Reading an antibody interface on DapX

The surface this antibody Fv covers on DapX, a protein from Pseudomonadota, is a set of strands bordered by a short stretch of helix and by loops, some of them acidic.

Target sequence: MNVISAGLDKSATDAANRAQNRASTTMDVQSAADDTGLPMLVVRGPFNVVWQRLPAALEKVGMKVTDSTRSQGNMAVTYKPLSDSDWQELGASDPGLASGDYKLQVGDLDNRSSLQFIDPKGHTLTQSQNDALVAVFQAAFSK

Starting antibody: VH: QVQLVQSGAEVKKPGASVKVSCKAFGYTTTNYIMHWVRQAPGQGLEWVGWINGTSGDTNYAQKFQGRVTMTRDTSISTAYMELSRLRSDDTAVYYCARNQRPFQTFDIWGQGTMVTVSS VL: DIQMTQSPSSVSASVGDRVTIACRASESNSLFFNWYQQRPGKAPQLLIYAASNLQSGVPSRFSGSGSGTDFTLTINSLQPEDFATYYCQQSKGDTLTFGGGTKLEIK

Folding the sequences together gives this model.
């Protein structure tokens, strides 16, 4: 067994997959934490593009923008969970978030953007809730 | 650890300008809004304005419009506040403070820079 | 601009007392409302964020409450280290405003 060859083959495959994703108009979504450890989503796209596309993506997942301040990167959104069939049609699972008024903070990370939700009680999402939103927003940004 | 280190105390005459620096240490991200807040001796906190480090966008409190300019040099992780046409009532400690997302809090403050304006 | 009225401007109290500090904004709703503590000669430090959440390391004797235009900071069973000045702060849109401050002094 050639362990060095197998490791190089996997690494090259991973690099090729990243390069193909960069050439795509599809926005990659990942779960992460900010520098204080709070959960966030990271979207592969510059702030201007992500900000412009966010209202449509949010609406696909049951979130309606009611106010925004672009210079501060924040949006007020109202969340109403989709039906089970609508989640299935989107190609995602219900993330289990309570309905209500959320605040969304969007950050500029150079060629990436962060999304951080504040729930109606003033708390960031749990890591589990944030992780559940990865697939949701990956589906919402697909076009 | 994350910290903000400001330039040293300044003594200026009325009509002059002052430029205070605020150097950031310990960051791994570039998208922070830096706020400037001042405090005259024995007085409360007064917001001066902010600069977005990535876009360069600024917003100043109306009281300072036309006299303050905020800039940033991303290559050395440093923000600047310049206040012109100084008056004696500009005597204050000037703080820089990082705006921490997602709650729009000032989680890290500089040590403050005393600016004294006297004839 | 949001106007913030903070009261009282000062209060004298003893160790063990309960103190309540109020802050009223001229406009309904703030995206974010925060409280800061400033000890003499030091920069302010974040105490409470989003009206009611304690910053890490802040003792449970501190609490915040309120919504809309009326907000309250309460300190139960004052300790010697709590004698400081307290500021409310809120932002709306591109503007940011501090309250006038409440100086808490030992009686």
């Amino acid at each position: 067994m050639n362990v060095i060859s197998a490791g190089l083959d996997k690494s090259a495959t991973d690099a090729a997959n990243r390069a193909q994703n960069r050439a795509s108009t599809t926005m990659d979504v990942q779960s992460a934490a900010d520098d204080t450890g709070l959960p966030m989503l990271v979207v592969r796209g510059p702030f201007n593009v992500v900000w412009q596309r966010l209202p449509a993506a949010l609406e696909k997942v049951g979130m309606k923008v009611t106010d925004s301040t672009r210079s501060q990167g924040n949006m007020a959104v109202t969340y109403k969970p989709l039906s089970d069939s609508d989640w299935q049609e989107l190609g995602a699972s219900d993330p289990g978030l309570a309905s209500g008024d959320y605040k969304l903070q969007v950050g500029d990370l150079d060629n990436r953007s962060s999304l951080q939700f504040i729930d109606p009680k003033g708390h960031t999402l749990t890591q589990s809730q944030n992780d559940a939103l990865v697939a949701v927003f990956q589906a919402a940004f697909s076009k | 650890q994350v910290q903000l280190v400001q330039s040293g105390a300044e003594v200026k005459k009325p009509g002059a300008s002052v430029k205070v620096s605020c150097k950031a240490f310990g960051y791994t991200t570039t998208n922070y809004i830096m706020h400037w807040v001042r405090q005259a001796p024995g007085q409360g906190l007064e917001w001066v304005g902010w600069i977005n480090g990535t876009s360069g966008d600024t917003n100043y409190a109306q009281k300072f419009q036309g006299r303050v300019t905020m800039t940033r040099d991303t290559s050395i992780s440093t923000a600047y506040m310049e206040l012109s046409r100084l008056r004696s009532d500009d005597t204050a400690v000037y703080y820089c403070a990082r705006n921490q997302r997602p709650f729009q809090t000032f989680d890290i403050w500089g040590q403050g820079t005393m600016v004294t304006v006297s004839s | 601009d949001i106007q913030m009225t903070q009261s009282p401007s000062s209060v004298s109290a003893s160790v063990g007392d309960r103190v309540t500090i109020a802050c009223r904004a001229s406009e309904s709703n703030s995206l974010f409302f925060n409280w800061y503590q400033q000890r003499p000669g030091k920069a302010p430090q974040l105490l409470i964020y989003a009206a009611s959440n304690l910053q890490s390391g802040v003792p449970s004797r501190f609490s915040g409450s309120g919504s809309g235009t009326d907000f309250t900071l309460t300190i139960n069973s004052l300790q010697p280290e709590d004698f400081a000045t307290y500021y409310c702060q809120q932002s709306k849109g591109d503007t940011l405003t501090f309250g006038g401050g409440t100086k808490l002094e030992i009686k």

Antibody residues are marked HC (heavy chain) or LC (light chain) and numbered sequentially along each chain; unmarked residues belong to DapX. Every structure and outcome here is a computed prediction, not a laboratory measurement. Each variant is compared with the parent sequence, meaning the best design so far.

Are HC N31->D and LC L31->W tolerated without loss of predicted affinity?

Result: Yes, and predicted affinity even improves. In CDR-H1, the aspartate keeps the asparagine's contact with D108 and adds a hydrogen bond to its backbone. In CDR-L1, leucine rests on K103 alone, whereas the broad tryptophan ring covers D101, Y102, K103 and I118. Either mutation could contribute, and both enter the parent sequence.

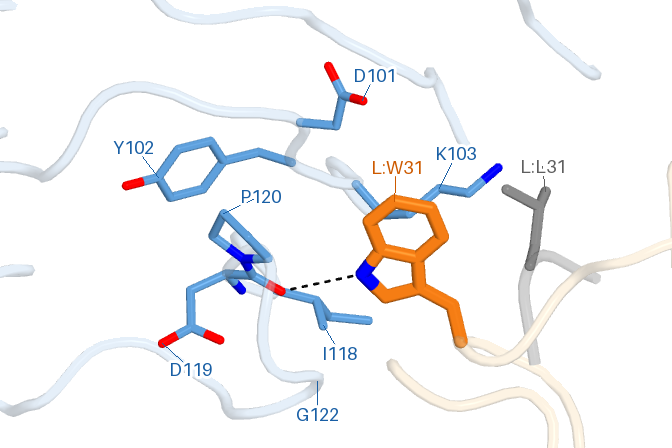
LC L31->W beside D101, Y102, K103 and I118, with the old side chain gray, the new one orange and target residues blue. The close-ups each come from a single predicted structure, whose polar contacts are dashed; a bond that most other predictions lack is treated as absent in the text.

With HC T54->V and HC N99->R, is binding tightened or loosened?

Result: Greatly loosened, according to the prediction. HC 54 in CDR-H2 grazes D108 either way. In CDR-H3, arginine turns a faint contact with Q72 into packing and hydrogen bonds to its side chain and backbone. These gains do not explain the loss, and the parent sequence stays.

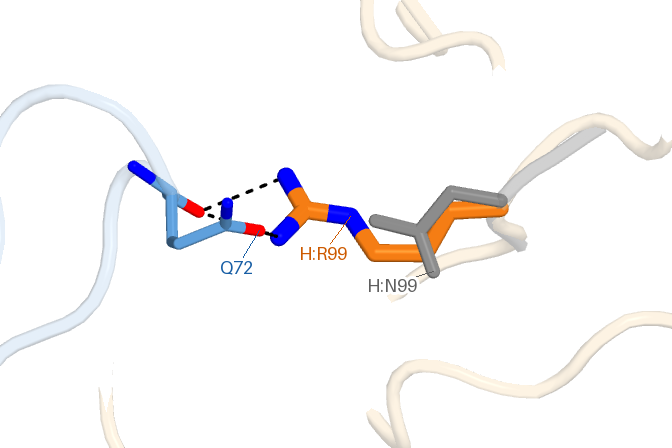
HC N99->R beside Q72.

Would LC N53->V help or hurt the interaction?

Result: It is predicted to hurt. This CDR-L2 asparagine hydrogen-bonds to H123 and the backbone of G122. Valine lies against H123, but its side chain cannot form those bonds, which probably accounts for the decline. Asparagine stays.

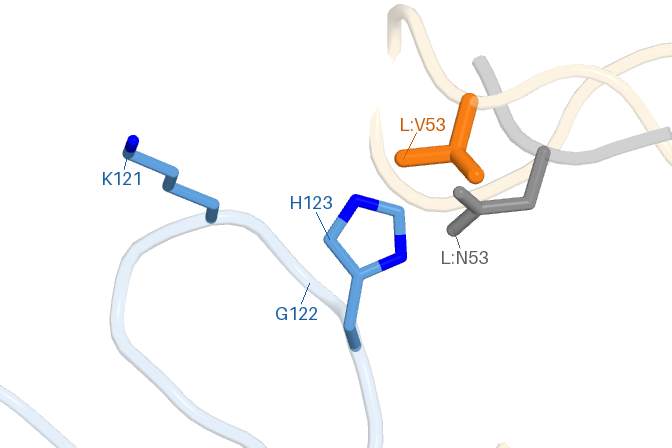
LC N53->V beside K121, G122 and H123.

True or false: the variant with HC P102->M and LC D94->T binds less tightly than the parent sequence.

Result: True, predicted binding is far weaker, and both are dropped. In the parent sequence, the CDR-H3 proline sits against Q105, Q116 and I118, while the CDR-L3 aspartate hydrogen-bonds to S71. The variant cannot be placed reliably on DapX. Losing proline's rigidity or that bond might be responsible.

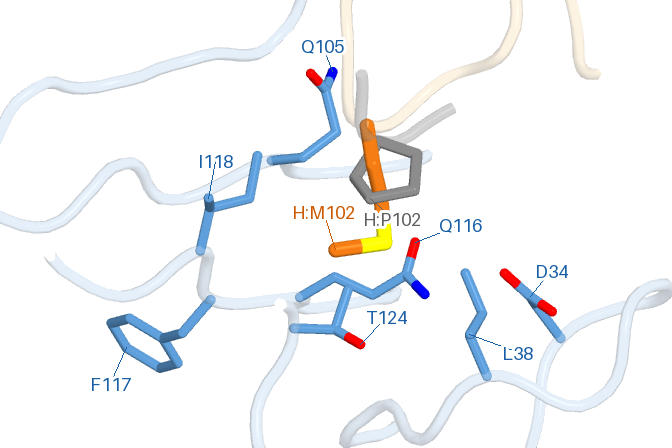
HC P102->M near Q105, Q116 and I118.

Do HC D57->N and LC A50->L strengthen or weaken the complex?

Result: Neither, as modelled. HC 57 in CDR-H2 has no lasting contact in either form. In CDR-L2, leucine reaches I118 and G122, where alanine only brushes G122. Elsewhere, the heavy chain gains contacts at D108 and L109, but LC W31 loses K103. The changes may offset each other, and neither mutation is kept.

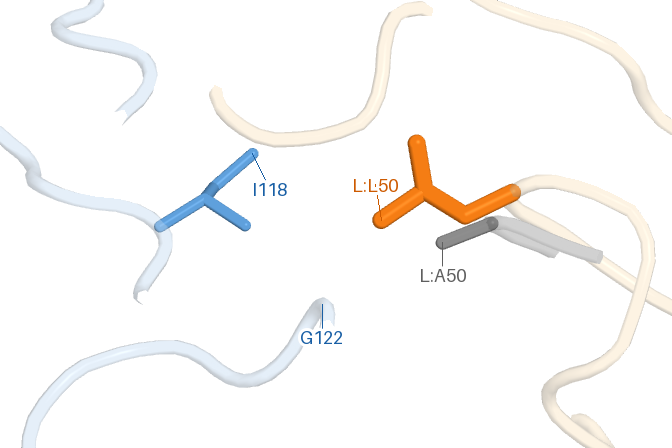
LC A50->L beside I118 and G122.

Can the antibody take HC S55->F and LC D94->N without losing affinity?

Result: No, predicted affinity falls sharply, and the pair is discarded. HC S55 in CDR-H2 has no regular partner on DapX, while LC D94 bonds to S71. No dependable binding geometry emerges for the variant. Asparagine can still form hydrogen bonds, so aspartate's charge may matter, but the bulky phenylalanine could equally be at fault.

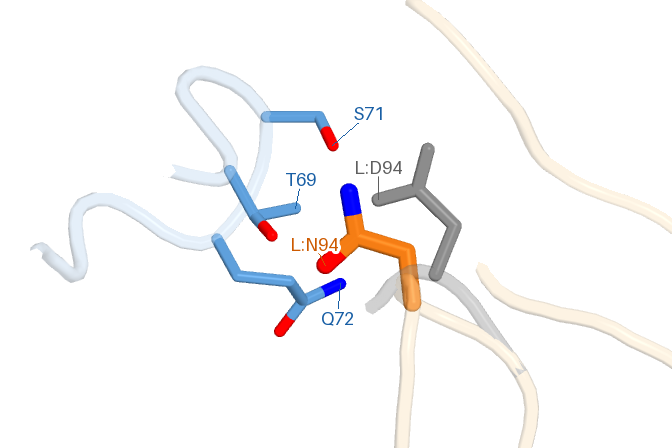
LC D94->N near T69, S71 and Q72.

With HC F103->V and HC Q104->L, does binding tighten or loosen?

Result: It loosens greatly in the prediction. The CDR-H3 phenylalanine lies across I118 and T124, whereas the smaller valine scarcely reaches I118. HC 104 skims Q72, N74 and Q105 before and after. Lost aromatic packing is a plausible cause, though putting leucine among polar amides may also cost something. Neither is retained.

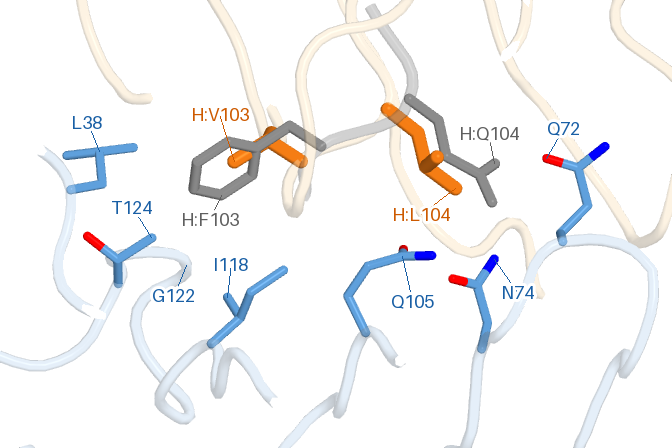
HC F103->V and HC Q104->L among Q72, N74, Q105, I118 and T124.

Would LC W31->N help or hurt the interaction with DapX?

Result: Hurt, as computed. Tryptophan's spread over D101, Y102, K103 and I118 gives way to glancing contact with N74 and K103, and the antibody shifts position. This lone mutation suggests that the patch favors a broad ring over a small polar group. Tryptophan stays.

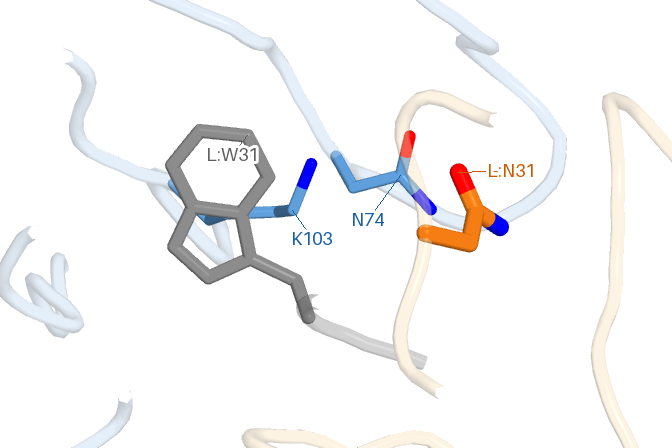
LC W31->N beside N74 and K103.

True or false: LC W31->I with LC F32->L gives weaker binding than the parent sequence.

Result: True, it is predicted to be much weaker. Both CDR-L1 rings lean on K103 in the parent sequence, and aromatic faces suit lysine's long, positively charged side chain. With smaller aliphatic replacements, the antibody's placement becomes uncertain, so their contacts are unknown. Both rings stay.

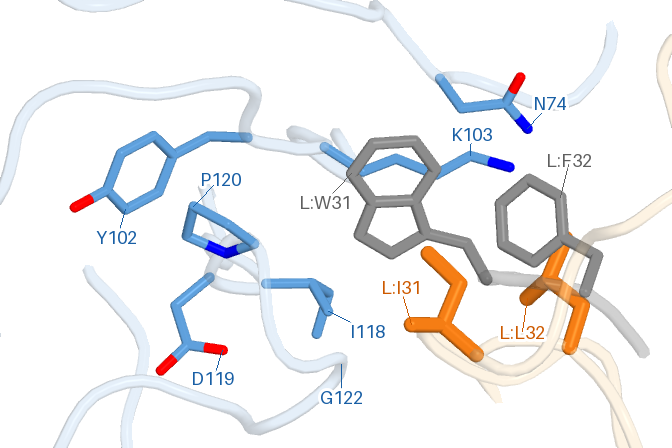
LC W31->I and LC F32->L near N74, Y102, K103 and I118.

Do HC D57->Y and LC G93->R strengthen or weaken the complex?

Result: They weaken the modelled complex. Tyrosine brings the previously unengaged HC 57 against S71. In CDR-L3, arginine forms a salt bridge with D67, where glycine lightly touches T69 and Q72. These contacts look favorable and leave the decline unexplained. The pair is set aside.

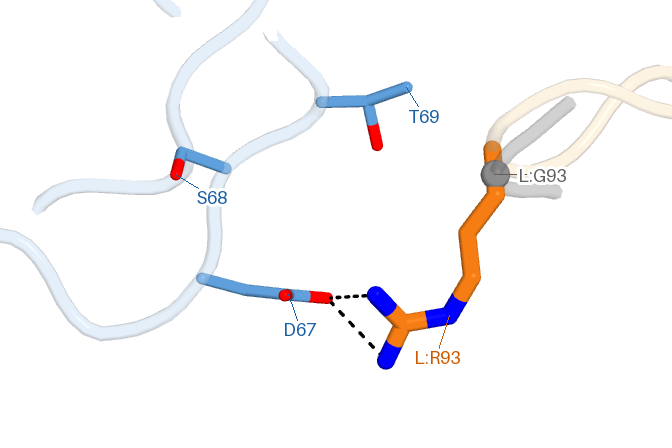
LC G93->R beside D67, S68 and T69.

Is LC L96->F tolerated without loss of affinity?

Result: Yes, and computed affinity even rises. The CDR-L3 leucine makes no consistent contact, but phenylalanine settles against Q72. Its longer reach probably fills space beside the target's helix. This mutation joins the parent sequence.

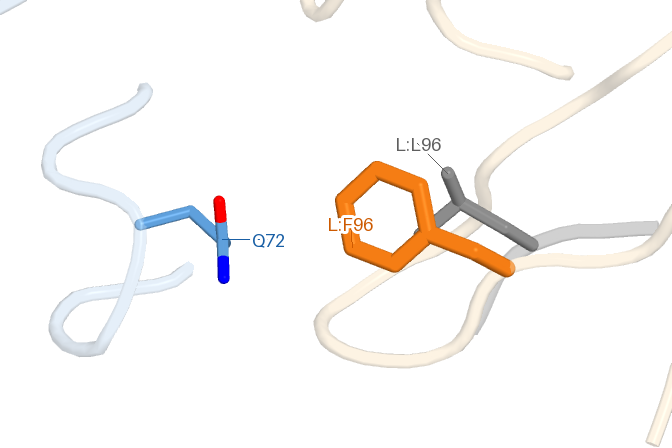
LC L96->F beside Q72.

With HC W50->Y and HC R101->M, is binding tightened or loosened?

Result: Much loosened, by the look of the prediction. In the parent sequence, the CDR-H2 tryptophan rests on S71, and the CDR-H3 arginine lies along Q105 and hydrogen-bonds to the Q72 backbone. The variant finds no convincing fit, perhaps because tyrosine is smaller or because methionine cannot supply that bond. Both are dropped.

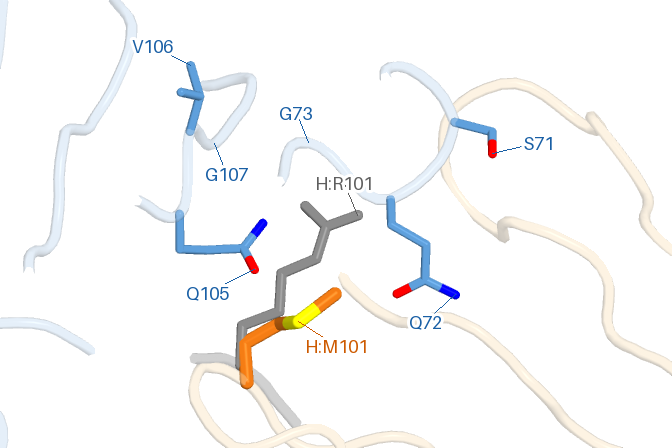
HC R101->M near Q72, Q105 and G107.

Would HC T54->S and HC R101->H help or hurt the interaction?

Result: They are expected to hurt badly, and neither is kept. HC T54 only brushes D108, whereas HC R101 engages Q72 and Q105. The variant's position is too uncertain to assign contacts. Histidine's shorter, usually neutral side chain is the likelier culprit, although this pair cannot establish that.

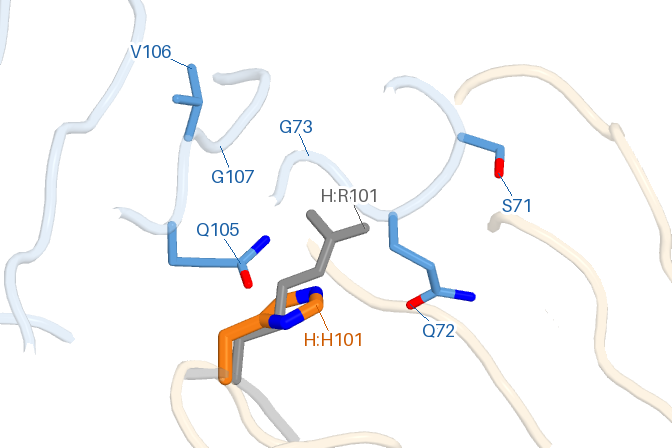
HC R101->H near Q72, Q105 and G107.

True or false: the variant with HC N99->E and HC P102->V binds less tightly than the parent sequence.

Result: True, its predicted binding is weaker. HC 99 remains at the edge of Q72. Valine keeps proline's contacts with Q116 and I118 but trades Q105 for L38, and CDR-L1 packing rearranges. Altered loop shape or the added negative charge could be to blame. The parent sequence stands.

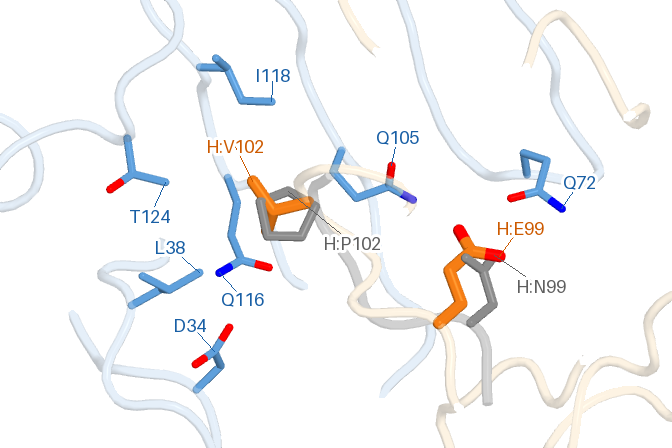
HC P102->V and HC N99->E among L38, Q72, Q105, Q116 and I118.

Do HC T29->F and HC D31->H strengthen or weaken the complex?

Result: They greatly strengthen the predicted complex, and both are kept. In CDR-H1, histidine gives up aspartate's hold on D108 to lie against L109 and hydrogen-bond to D110. HC T30 also gains a bond to D110, HC Q100 bonds to D35, and HC T54 closes on D108. Removing a negative charge beside this acidic stretch plausibly helps. HC 29 has no stable target contact before or after, but phenylalanine might reshape the loop, so the credit cannot be assigned.

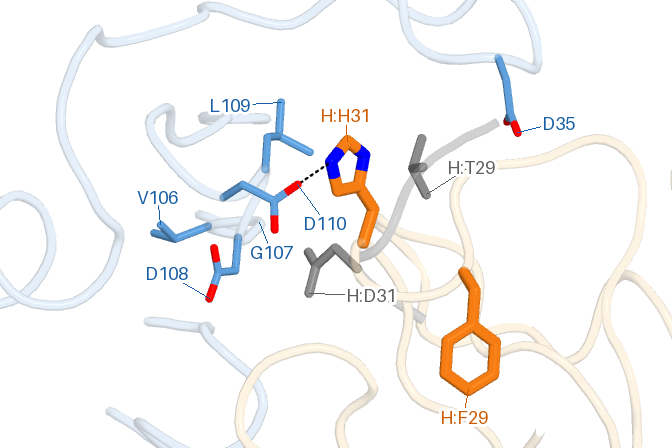
HC D31->H and HC T29->F with D35, D108, L109 and D110.

The best design overall carries HC T29->F, HC N31->H, LC L31->W and LC L96->F. It is predicted to bind far better than the start, with a confidently modelled interface.

Its sequence: VH: QVQLVQSGAEVKKPGASVKVSCKAFGYTFTHYIMHWVRQAPGQGLEWVGWINGTSGDTNYAQKFQGRVTMTRDTSISTAYMELSRLRSDDTAVYYCARNQRPFQTFDIWGQGTMVTVSS VL: DIQMTQSPSSVSASVGDRVTIACRASESNSWFFNWYQQRPGKAPQLLIYAASNLQSGVPSRFSGSGSGTDFTLTINSLQPEDFATYYCQQSKGDTFTFGGGTKLEIK

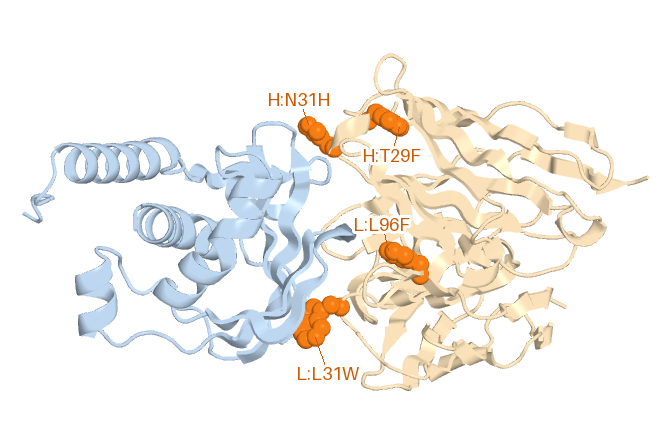
The whole final complex, with DapX pale blue, the antibody pale orange and side chains that differ from the start as orange spheres.

On this target, the predictions favor aromatic packing supported by polar contacts. Single mutations give the clearest evidence: tryptophan at LC 31 against K103, phenylalanine at LC 96 against Q72, and a hydrogen-bonding asparagine at LC 53 near G122 and H123.

Paired mutations support, less directly, histidine at HC 31 by L109 and D110, together with HC F29. They also favor keeping the long cationic HC R101, rigid HC P102 and aromatic HC F103 over the strands around Q105 and I118, and aspartate at LC 94 bonded to S71. HC Y32, HC R98 and HC Q100 give D35 polar and positively charged partners, though no variant tests them.

The predictions argue against shrinking the interface's aromatic rings, disturbing the center of CDR-H3, or replacing hydrogen-bonding side chains with nonpolar ones. Extra contacts alone are not enough: variants with arginine at HC 99 or LC 93 gain them and still lose predicted affinity.